Substitutions in a nanobody designed against the tail terminator

Target, the tail terminator (possibly a single domain of it): MLYDIVAYLTVHLSDPRWAGVDVAEDIDALAARAGQVDSGTAIIMPWNETGRPQALMGGGFRQKVDVQFVVGTVVRLYDGMMGAERAMAFDAYRSDIEAALAGVVIPGFFEPCELVGGETSPISTGVSIYAQTWATARFLTGA

Starting nanobody, numbered sequentially along the chain like the target: DVQLQASGGGSVQAGGSLRLSCVASQNIFDFIAFGWYRQVPGSQRERVALIYDDDPDYAGSVEGRFTISRDNAKNSIYLQMNNLKPEDSAVYYCRAQGLNGYWGQGTQVTVSS

A model of the two together, with the target as the first chain:
């Protein structure tokens, strides 16, 4: 699951501005990782999974699982960067993520990705993250 | 921890060729993708080539001139750079992309006119 998201974004965040993709397991790891990676890194974090009641028609176990994940984009500030330049940098990264994910079914999943929400958060001196939560779905199958 | 050793940089005249190599300390079969990036002083590092499985992708500025490849038996990723231009002068870095990314140390490429 995380592998599928990481592989997809590694290929589809293709503009030279992107440094790559990383993973964090929770909010604290996200903040720590944001302090360690290059500007233009997308950090993927699992957020929430919710199983839906199984449809029992047709035999065999097949359960839909709603999945949410966070895409956090790290932007490092440097001397001389103005507030407008910073805002424009976030807009470019946001636009790329939205173009890559909105309405797309990531291989390994079964529903198009939908934006749940987005927030900007300062992480530390000179490091900011723009985090978006996305929703999709997968199926859990039995033996 | 994953270690990547990049090499093959040097000085060449415009129109020349260089081959960069990146050797991994671990089996590269276990990674999702590999990339070559370059950086000039005062600028952000930019991706010039990526290979996912055996399917390469290139920045427009190098397409047709650069070729990325991998050799799993040698735990190595290569960048063949042909028809080099002064604009290609930079420090070049390799990156191995697993669930997290790992960077090699840079190798300097200098192309004189």
């Amino acid at each position: 699951m995380l592998y599928d998201i990481v592989a997809y974004l590694t290929v589809h965040l293709s503009d030279p501005r992107w440094a790559g993709v990383d993973v964090a397991e929770d909010i604290d790891a996200l903040a720590a990782r944001a302090g360690q990676v290059d500007s233009g890194t997308a950090i993927i974090m699992p957020w929430n999974e919710t199983g839906r009641p199984q449809a029992l028609m047709g035999g065999g176990f097949r359960q839909k699982v709603d999945v949410q994940f966070v895409v956090g984009t790290v932007v490092r500030l440097y001397d001389g960067m103005m507030g407008a330049e910073r805002a424009m940098a976030f807009d470019a990264y946001r636009s790329d993520i939205e173009a890559a994910l909105a309405g797309v079914v990531i291989p390994g999943f079964f529903e198009p990705c939908e934006l749940v929400g987005g927030e900007t958060s300062p992480i530390s001196t000179g490091v900011s993250i723009y985090a978006q939560t996305w929703a999709t779905a997968r199926f859990l199958t039995g033996a | 921890d994953v270690q990547l050793q990049a090499s093959g940089g040097g000085s060449v005249q415009a129109g020349g060729s260089l081959r960069l190599s990146c050797v991994a300390s671990q089996n590269i079969f276990d990674f999702i993708a590999f990339g070559w990036y370059r950086q000039v002083p005062g600028s952000q590092r930019e991706r010039v080539a990526l290979i996912y499985d055996d399917d390469p992708d290139y920045a427009g500025s190098v397409e047709g001139r650069f070729t990325i490849s991998r050799d799993n038996a040698k735990n190595s990723i290569y960048l063949q750079m042909n028809n080099l231009k002064p604009e290609d002068s930079a420090v070049y870095y390799c990156r191995a992309q697993g669930l997290n990314g790992y960077w090699g140390q840079g190798t300097q490429v200098t192309v004189s006119s």

None of these nanobodies was made or assayed, and all structures and effects on binding are computed predictions.

Trial 1 introduced I32T, Y52D and R95Q into the starting design, and the modelled interaction got far weaker. In the starting nanobody, Ile32 of CDR1 lay against the target's helical Tyr3, Val6 and Ala7, and Tyr52 of CDR2 covered target Val11. Arg95 of CDR3 formed a salt bridge with target Asp22 and hydrogen bonds to the backbone of Ala19 and Val21. The variant could not be placed reliably on the target, so its contacts were unknown. Polar groups facing a nonpolar helix and the missing positive charge were both plausible causes, but could not be separated.

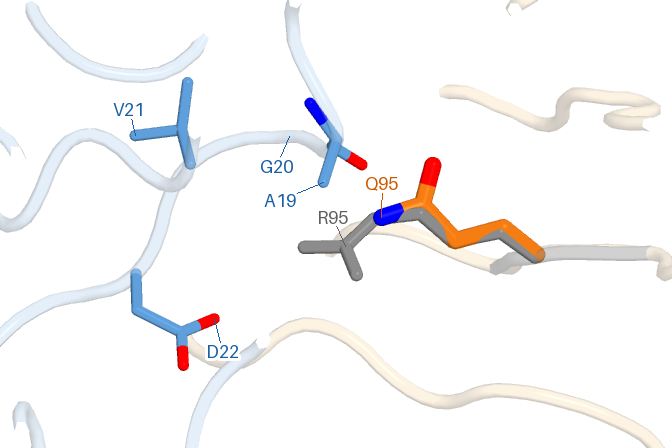
R95Q laid onto the earlier design's pose near target Ala19, Gly20, Val21 and Asp22, with the old side chain in gray, the new one in orange and target residues in blue. Each close-up shows one of several predicted models, with close polar atoms joined by dashes; the text follows the consensus of the predictions, so the two can differ.

Trial 2 combined I32V, Q97E and L99P, again in the starting design, and gave a large predicted loss. Binder Gln97 in CDR3 had rested on target Thr10 and Val21 and hydrogen-bonded to the Val21 backbone, while binder Leu99 had nestled among target Tyr3, Val6 and Val23. No dependable binding geometry emerged for the variant. Glutamate lacks glutamine's side-chain hydrogen-bond donor, proline constrains the loop, and valine offers the helix less surface than isoleucine, so any of the three could have contributed.

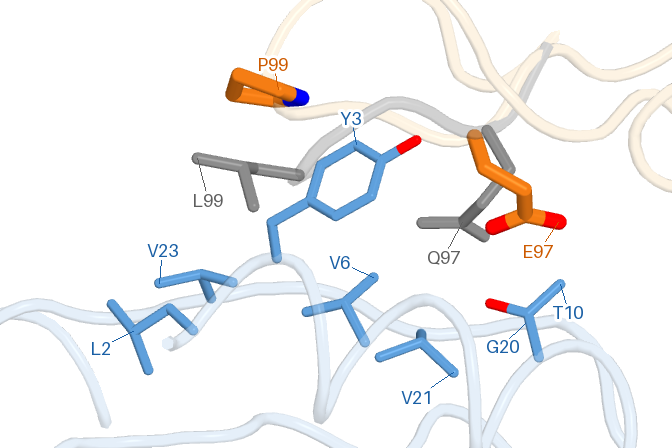
L99P and Q97E laid onto the earlier design's pose, with target residues including Tyr3, Val6, Thr10, Val21 and Val23.

Trial 3 made the single substitution D57N in CDR2, which was expected to enhance affinity. Both the aspartate and the asparagine only grazed target Ser14. The difference appeared nearby, where the nanobody's framework Arg47 gained a hydrogen bond to the backbone of target Leu13. Removing a negative charge may have left that arginine freer to engage the target loop, although this was only an inference. The Asn57 variant became the running best.

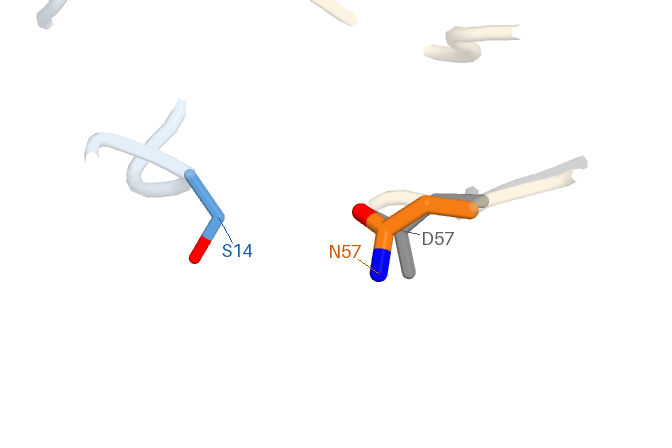
D57N beside target Ser14.

Trial 4 altered three consecutive CDR3 residues with L99V, N100Q and G101F, and was expected to reduce affinity sharply. In the running best, Leu99 filled the patch formed by target Tyr3, Val6 and Val23. Binder Asn100 lay against target Asp22 and hydrogen-bonded to the Val23 backbone, and the backbone of binder Gly101 bonded to Asp22. The variant's position on the target was too uncertain to read contacts from. Shortening one side chain, lengthening the next and putting a ring where there had been no side chain probably disturbed a close fit along the target strand.

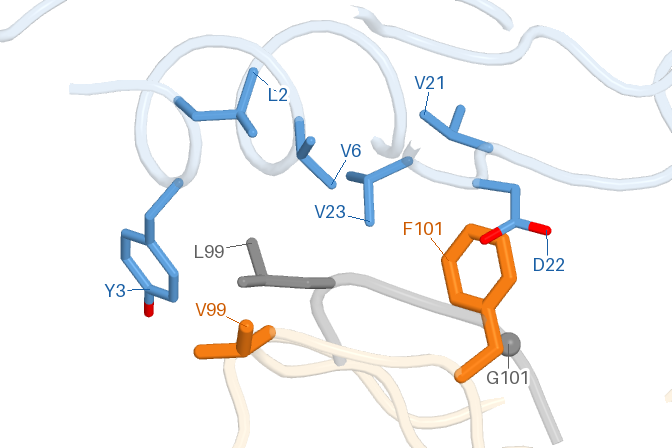
L99V and G101F with target residues including Tyr3, Val6, Val21, Asp22 and Val23.

Trial 5 paired I28V with N57Q, and the modelled interaction got stronger. Position 28 in CDR1 had no persistent contact with the target as either isoleucine or valine. At position 57, the asparagine had merely brushed target Ser14, whereas the glutamine hydrogen-bonded to the backbone of target Val11. An extra methylene presumably brought the neutral amide within reach of the helix. That was the more visible explanation, but neither substitution was tried alone. Both were carried forward in the running best.

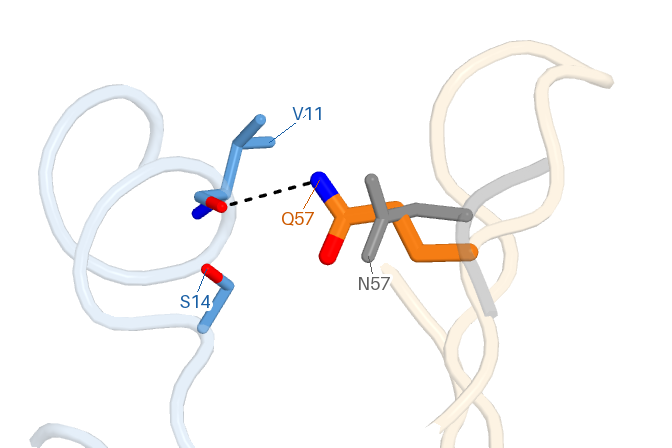
N57Q with target Val11 and Ser14.

Trial 6 placed two leucines in CDR3, Q97L and G98L, for a large predicted loss. Binder Gln97 had combined contact with target Thr10 and Val21 with a hydrogen bond to the Val21 backbone, and binder Gly98 had only skimmed target Val6. The modelling settled on no trustworthy arrangement for the variant. A leucine side chain cannot form the glutamine's hydrogen bond, and a bulky residue at 98 may have crowded the loop. The pair did not show which mattered more.

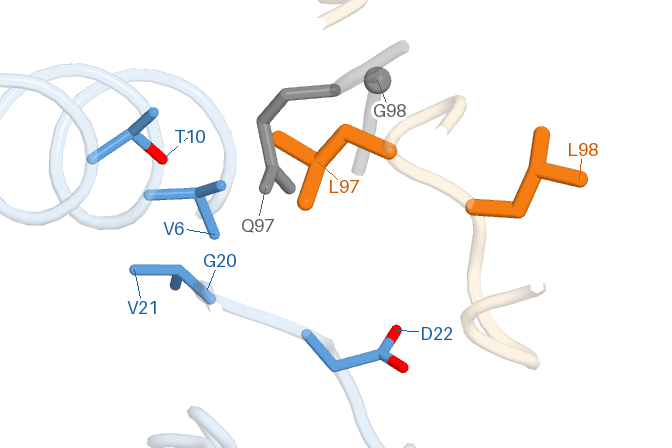
Q97L and G98L with target Val6, Thr10, Gly20, Val21 and Asp22.

Trial 7 brought together F29S in CDR1, P56A in CDR2 and G98S in CDR3, and produced a predicted gain. Binder positions 29 and 56 made no lasting contact with the target before or after, and Ser98 had the same marginal contact with target Val6 as the glycine. The contacts therefore did not explain the result, and no single substitution could be credited. Position 98 could evidently accommodate a small side chain, at least in this company. All three substitutions joined the running best.

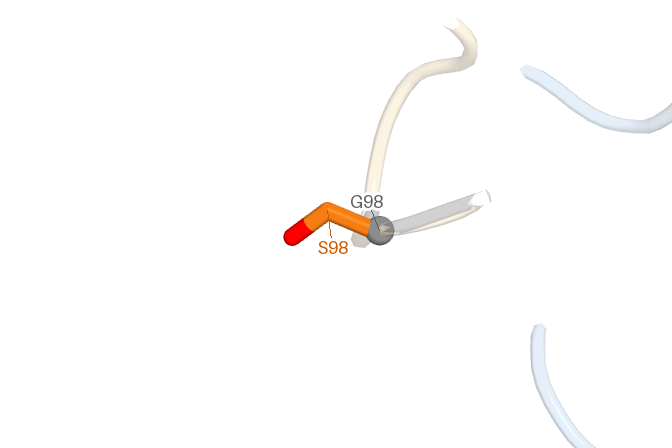
G98S, with no target residue near enough to be drawn.

Trial 8 tested L50F with N100S, a combination expected to hurt binding badly. In CDR2, Phe50 lay against target Thr10 and Val11, as the leucine had. Binder Asn100 had touched target Asp22 and hydrogen-bonded to target Arg33 and the Val23 backbone, but the shorter serine made only a hydrogen bond to Asp22. Binder Arg47 exchanged its hydrogen bonds to the backbone of target Thr10 and Leu13 for one to the Ser14 backbone, and binder Gln57 lost its bond to target Val11. The larger ring may have displaced these neighbors while the serine loosened the hold on the strand. The running best was retained.

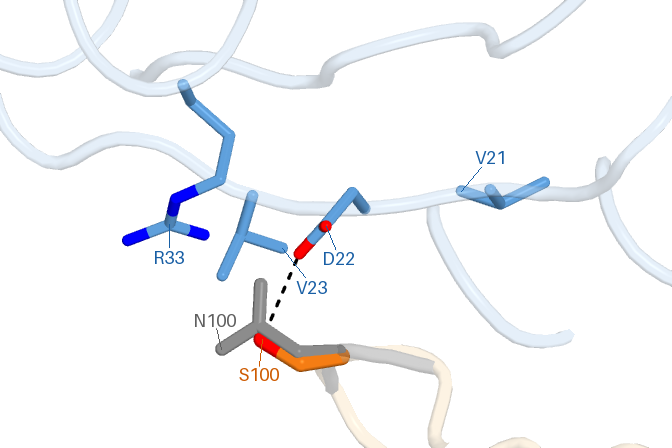
N100S with target Val21, Asp22, Val23 and Arg33.

Trial 9 applied R95S and N100K, and the modelled interaction became much weaker. In the running best, Arg95 lay over target Gly20, hydrogen-bonded to the Val21 backbone and paired with Asp22, whereas Ser95 made no consistent contact. Lys100 came only into glancing contact with target Val21 and Asp22, without the asparagine's bonds to Val23 and Arg33. Binder Leu99 also lost its fit against target Val6 and Val23, and framework Tyr37 lost its hydrogen bond to the backbone of target Ala19. A positive charge at 100 apparently could not stand in for the one at 95, and it may have been unwelcome near target Arg33.

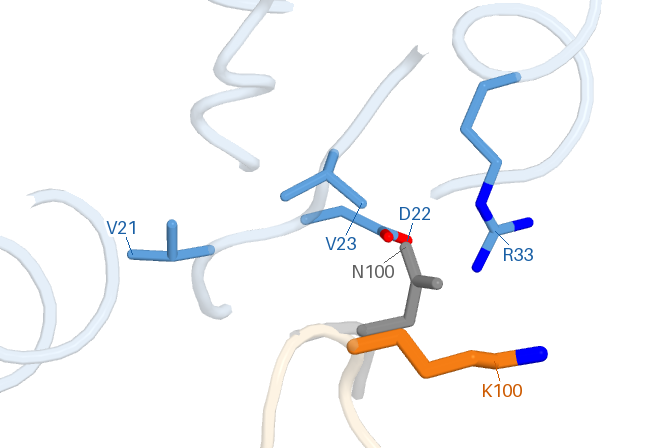
N100K with target Val21, Asp22, Val23 and Arg33.

Trial 10 changed only one residue, R95N, and was expected to reduce affinity. The short, neutral asparagine kept none of the arginine's contacts with target Gly20, Val21 and Asp22. The effects spread to other binder residues: Tyr37 lost its hydrogen bond to the backbone of target Ala19, Asn100 its bond to the Val23 backbone, and Gly101 its bond to Asp22. This suggested that Arg95, beyond supplying a salt bridge, helped hold the surrounding residues in register with the target strand.

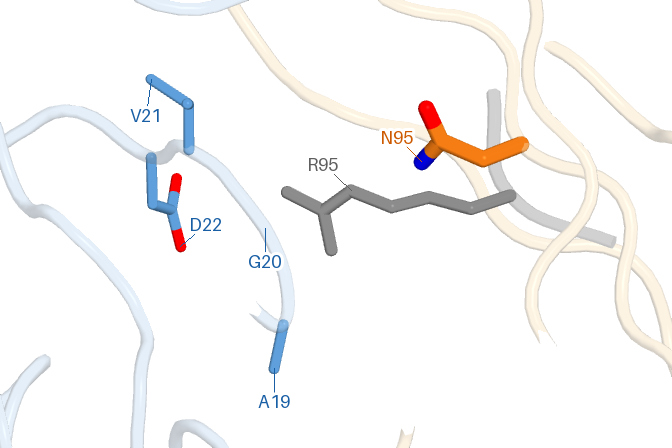
R95N with target Ala19, Gly20, Val21 and Asp22.

Trial 11 made L99R on its own, and the result was a predicted loss. The binder's leucine had sat snugly against target Tyr3, Val6 and Val23. The arginine made only light contact with those residues and with Val21 and Asp22, and it formed no salt bridge to the aspartate. This patch between helix and strand seemed to suit a compact hydrocarbon side chain better than a long, charged one.

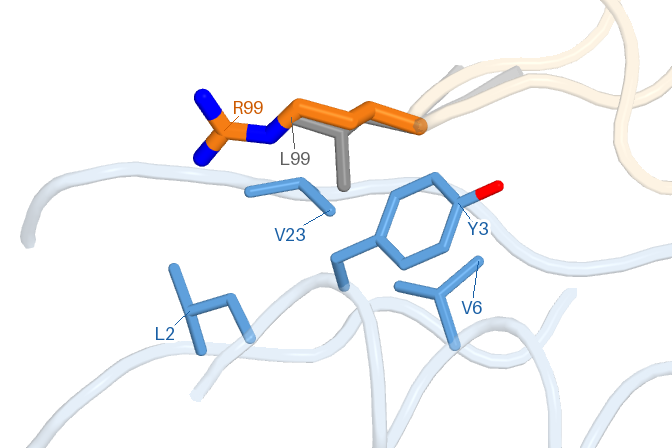
L99R with target Leu2, Tyr3, Val6 and Val23.

Trial 12 introduced R95P, which was expected to reduce affinity greatly. No reliable model of the complex was obtained. Proline could supply neither the arginine's salt bridge to target Asp22 nor its side-chain hydrogen bond to the Val21 backbone. It also lacks a backbone NH and restricts the chain, so distortion at the base of CDR3 may explain why it fared worse than asparagine.

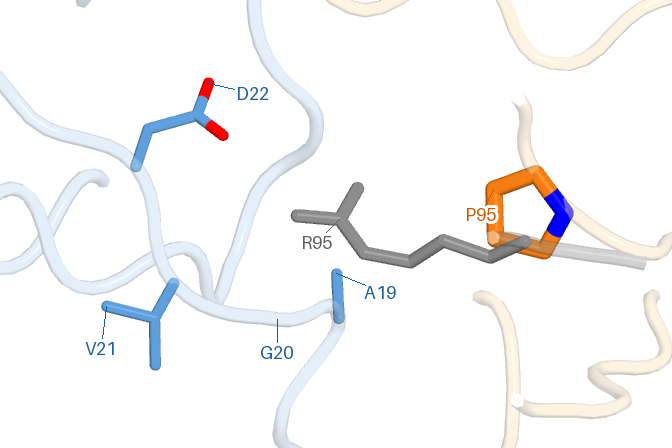
R95P laid onto the earlier design's pose, with target Ala19, Gly20, Val21 and Asp22.

Trial 13 exchanged one aromatic residue for another with Y52W, and predicted affinity was essentially unchanged. The binder's tryptophan covered target Val11 as the tyrosine had, while framework Gln44 lost its contact with target Ser39. Either ring appeared adequate for this small nonpolar side chain, and the larger one found no additional partner. The running best kept Tyr52.

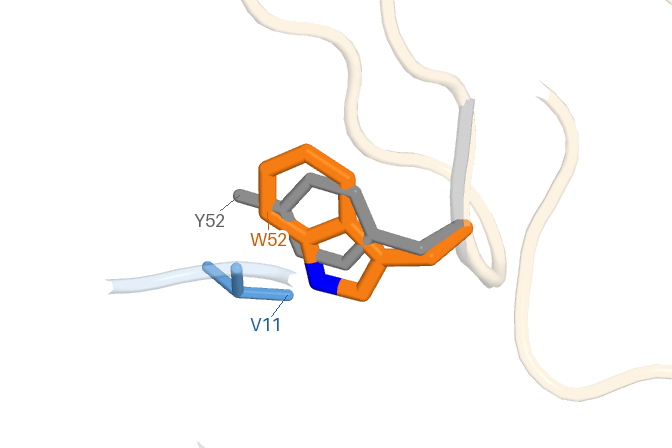
Y52W beside target Val11.

Trial 14 tried R95F, and the modelled interaction got weaker. The phenylalanine still lay over target Gly20 but gave up the hydrogen bond to Val21 and the salt bridge to Asp22. Binder Arg47 gained contact with target Pro16, and binder Gly101 gained a backbone-to-backbone hydrogen bond with target Val21. Against that, binder Tyr37 lost its bond to target Ala19 and binder Leu99 its contact with target Val6. Filling the space was apparently not enough without the arginine's charge and hydrogen-bond donors.

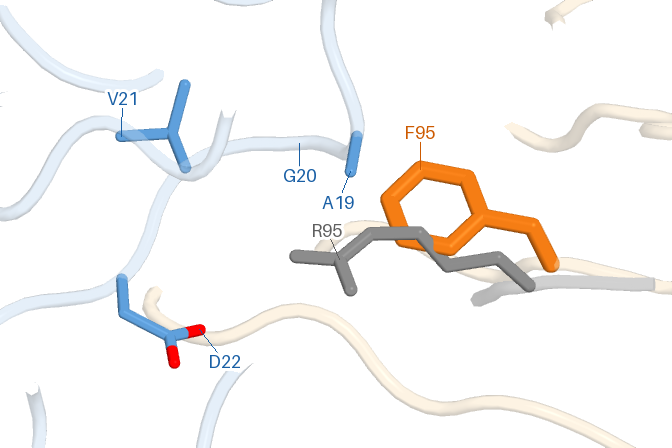
R95F with target Ala19, Gly20, Val21 and Asp22.

Trial 15 combined L50H and Y52N in CDR2, and was expected to hurt binding severely. Binder Leu50 had covered target Thr10 and Val11, but the histidine scarcely reached Thr10, while Asn52 remained against Val11. Binder Ile32 gained contact with target Thr10, and binder Arg47 gained hydrogen bonds to the backbone of target Ser14 and Asp15. However, framework Gln44 lost its bonds to target Tyr93 and the Arg17 backbone, and framework Glu46 came away from target Pro16. More polar side chains probably covered the helix less well and let the nanobody shift, though their separate effects were unresolved.

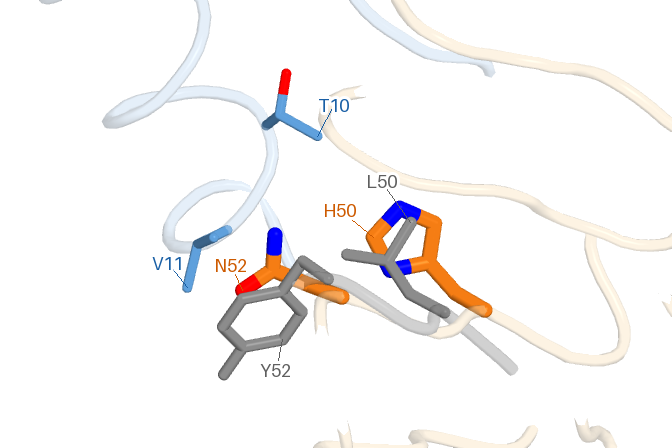
L50H and Y52N with target Thr10 and Val11.

The best design overall was the one from trial 7, which differed from the start by I28V, F29S, P56A, D57Q and G98S. Its interface was modelled with confidence, and its predicted binding was far stronger than the starting nanobody's.

Final sequence: DVQLQASGGGSVQAGGSLRLSCVASQNVSDFIAFGWYRQVPGSQRERVALIYDDDAQYAGSVEGRFTISRDNAKNSIYLQMNNLKPEDSAVYYCRAQSLNGYWGQGTQVTVSS

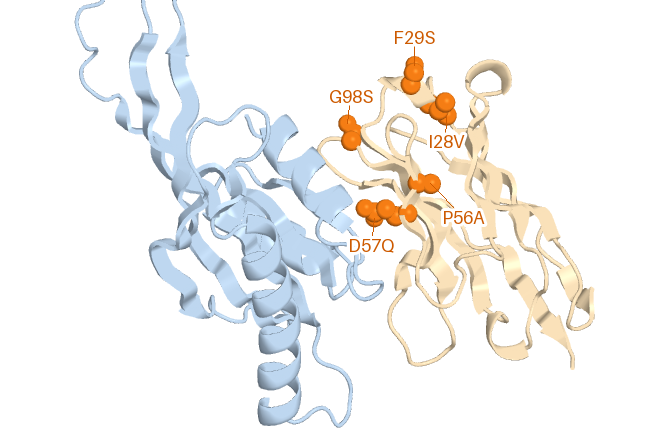
The whole final complex, with the target in pale blue, the nanobody in pale orange and the side chains that differ from the start as orange spheres.

Taken together, the predictions favored a binder that met the target's Gly20 to Val23 strand with well-placed polar groups and its neighboring helix with nonpolar ones. On the strand, they favored the binder's long, positive Arg95 opposite target Asp22, where asparagine, phenylalanine and proline each gave a predicted loss. They also supported keeping the amides of Gln97 and Asn100 for the target backbone, along with Gly101, although these were only changed in combinations. On the helix, they favored Leu99 against target Tyr3, Val6 and Val23, and either tyrosine or tryptophan at 52 over target Val11. Ile32 and Leu50 also seemed worth keeping, on evidence from combined substitutions. The framework's Tyr37 and Gln44 to Arg47 made further contacts, largely with target loops, but were never varied.

The predicted gains came from the margins of the interface, most clearly from a neutral amide in place of aspartate at binder position 57, with glutamine reaching the backbone of target Val11. The predictions argued against removing the arginine at 95, putting a charge at 99 or proline into the CDR3 contact positions, and replacing several of the helix-facing nonpolar residues with polar ones.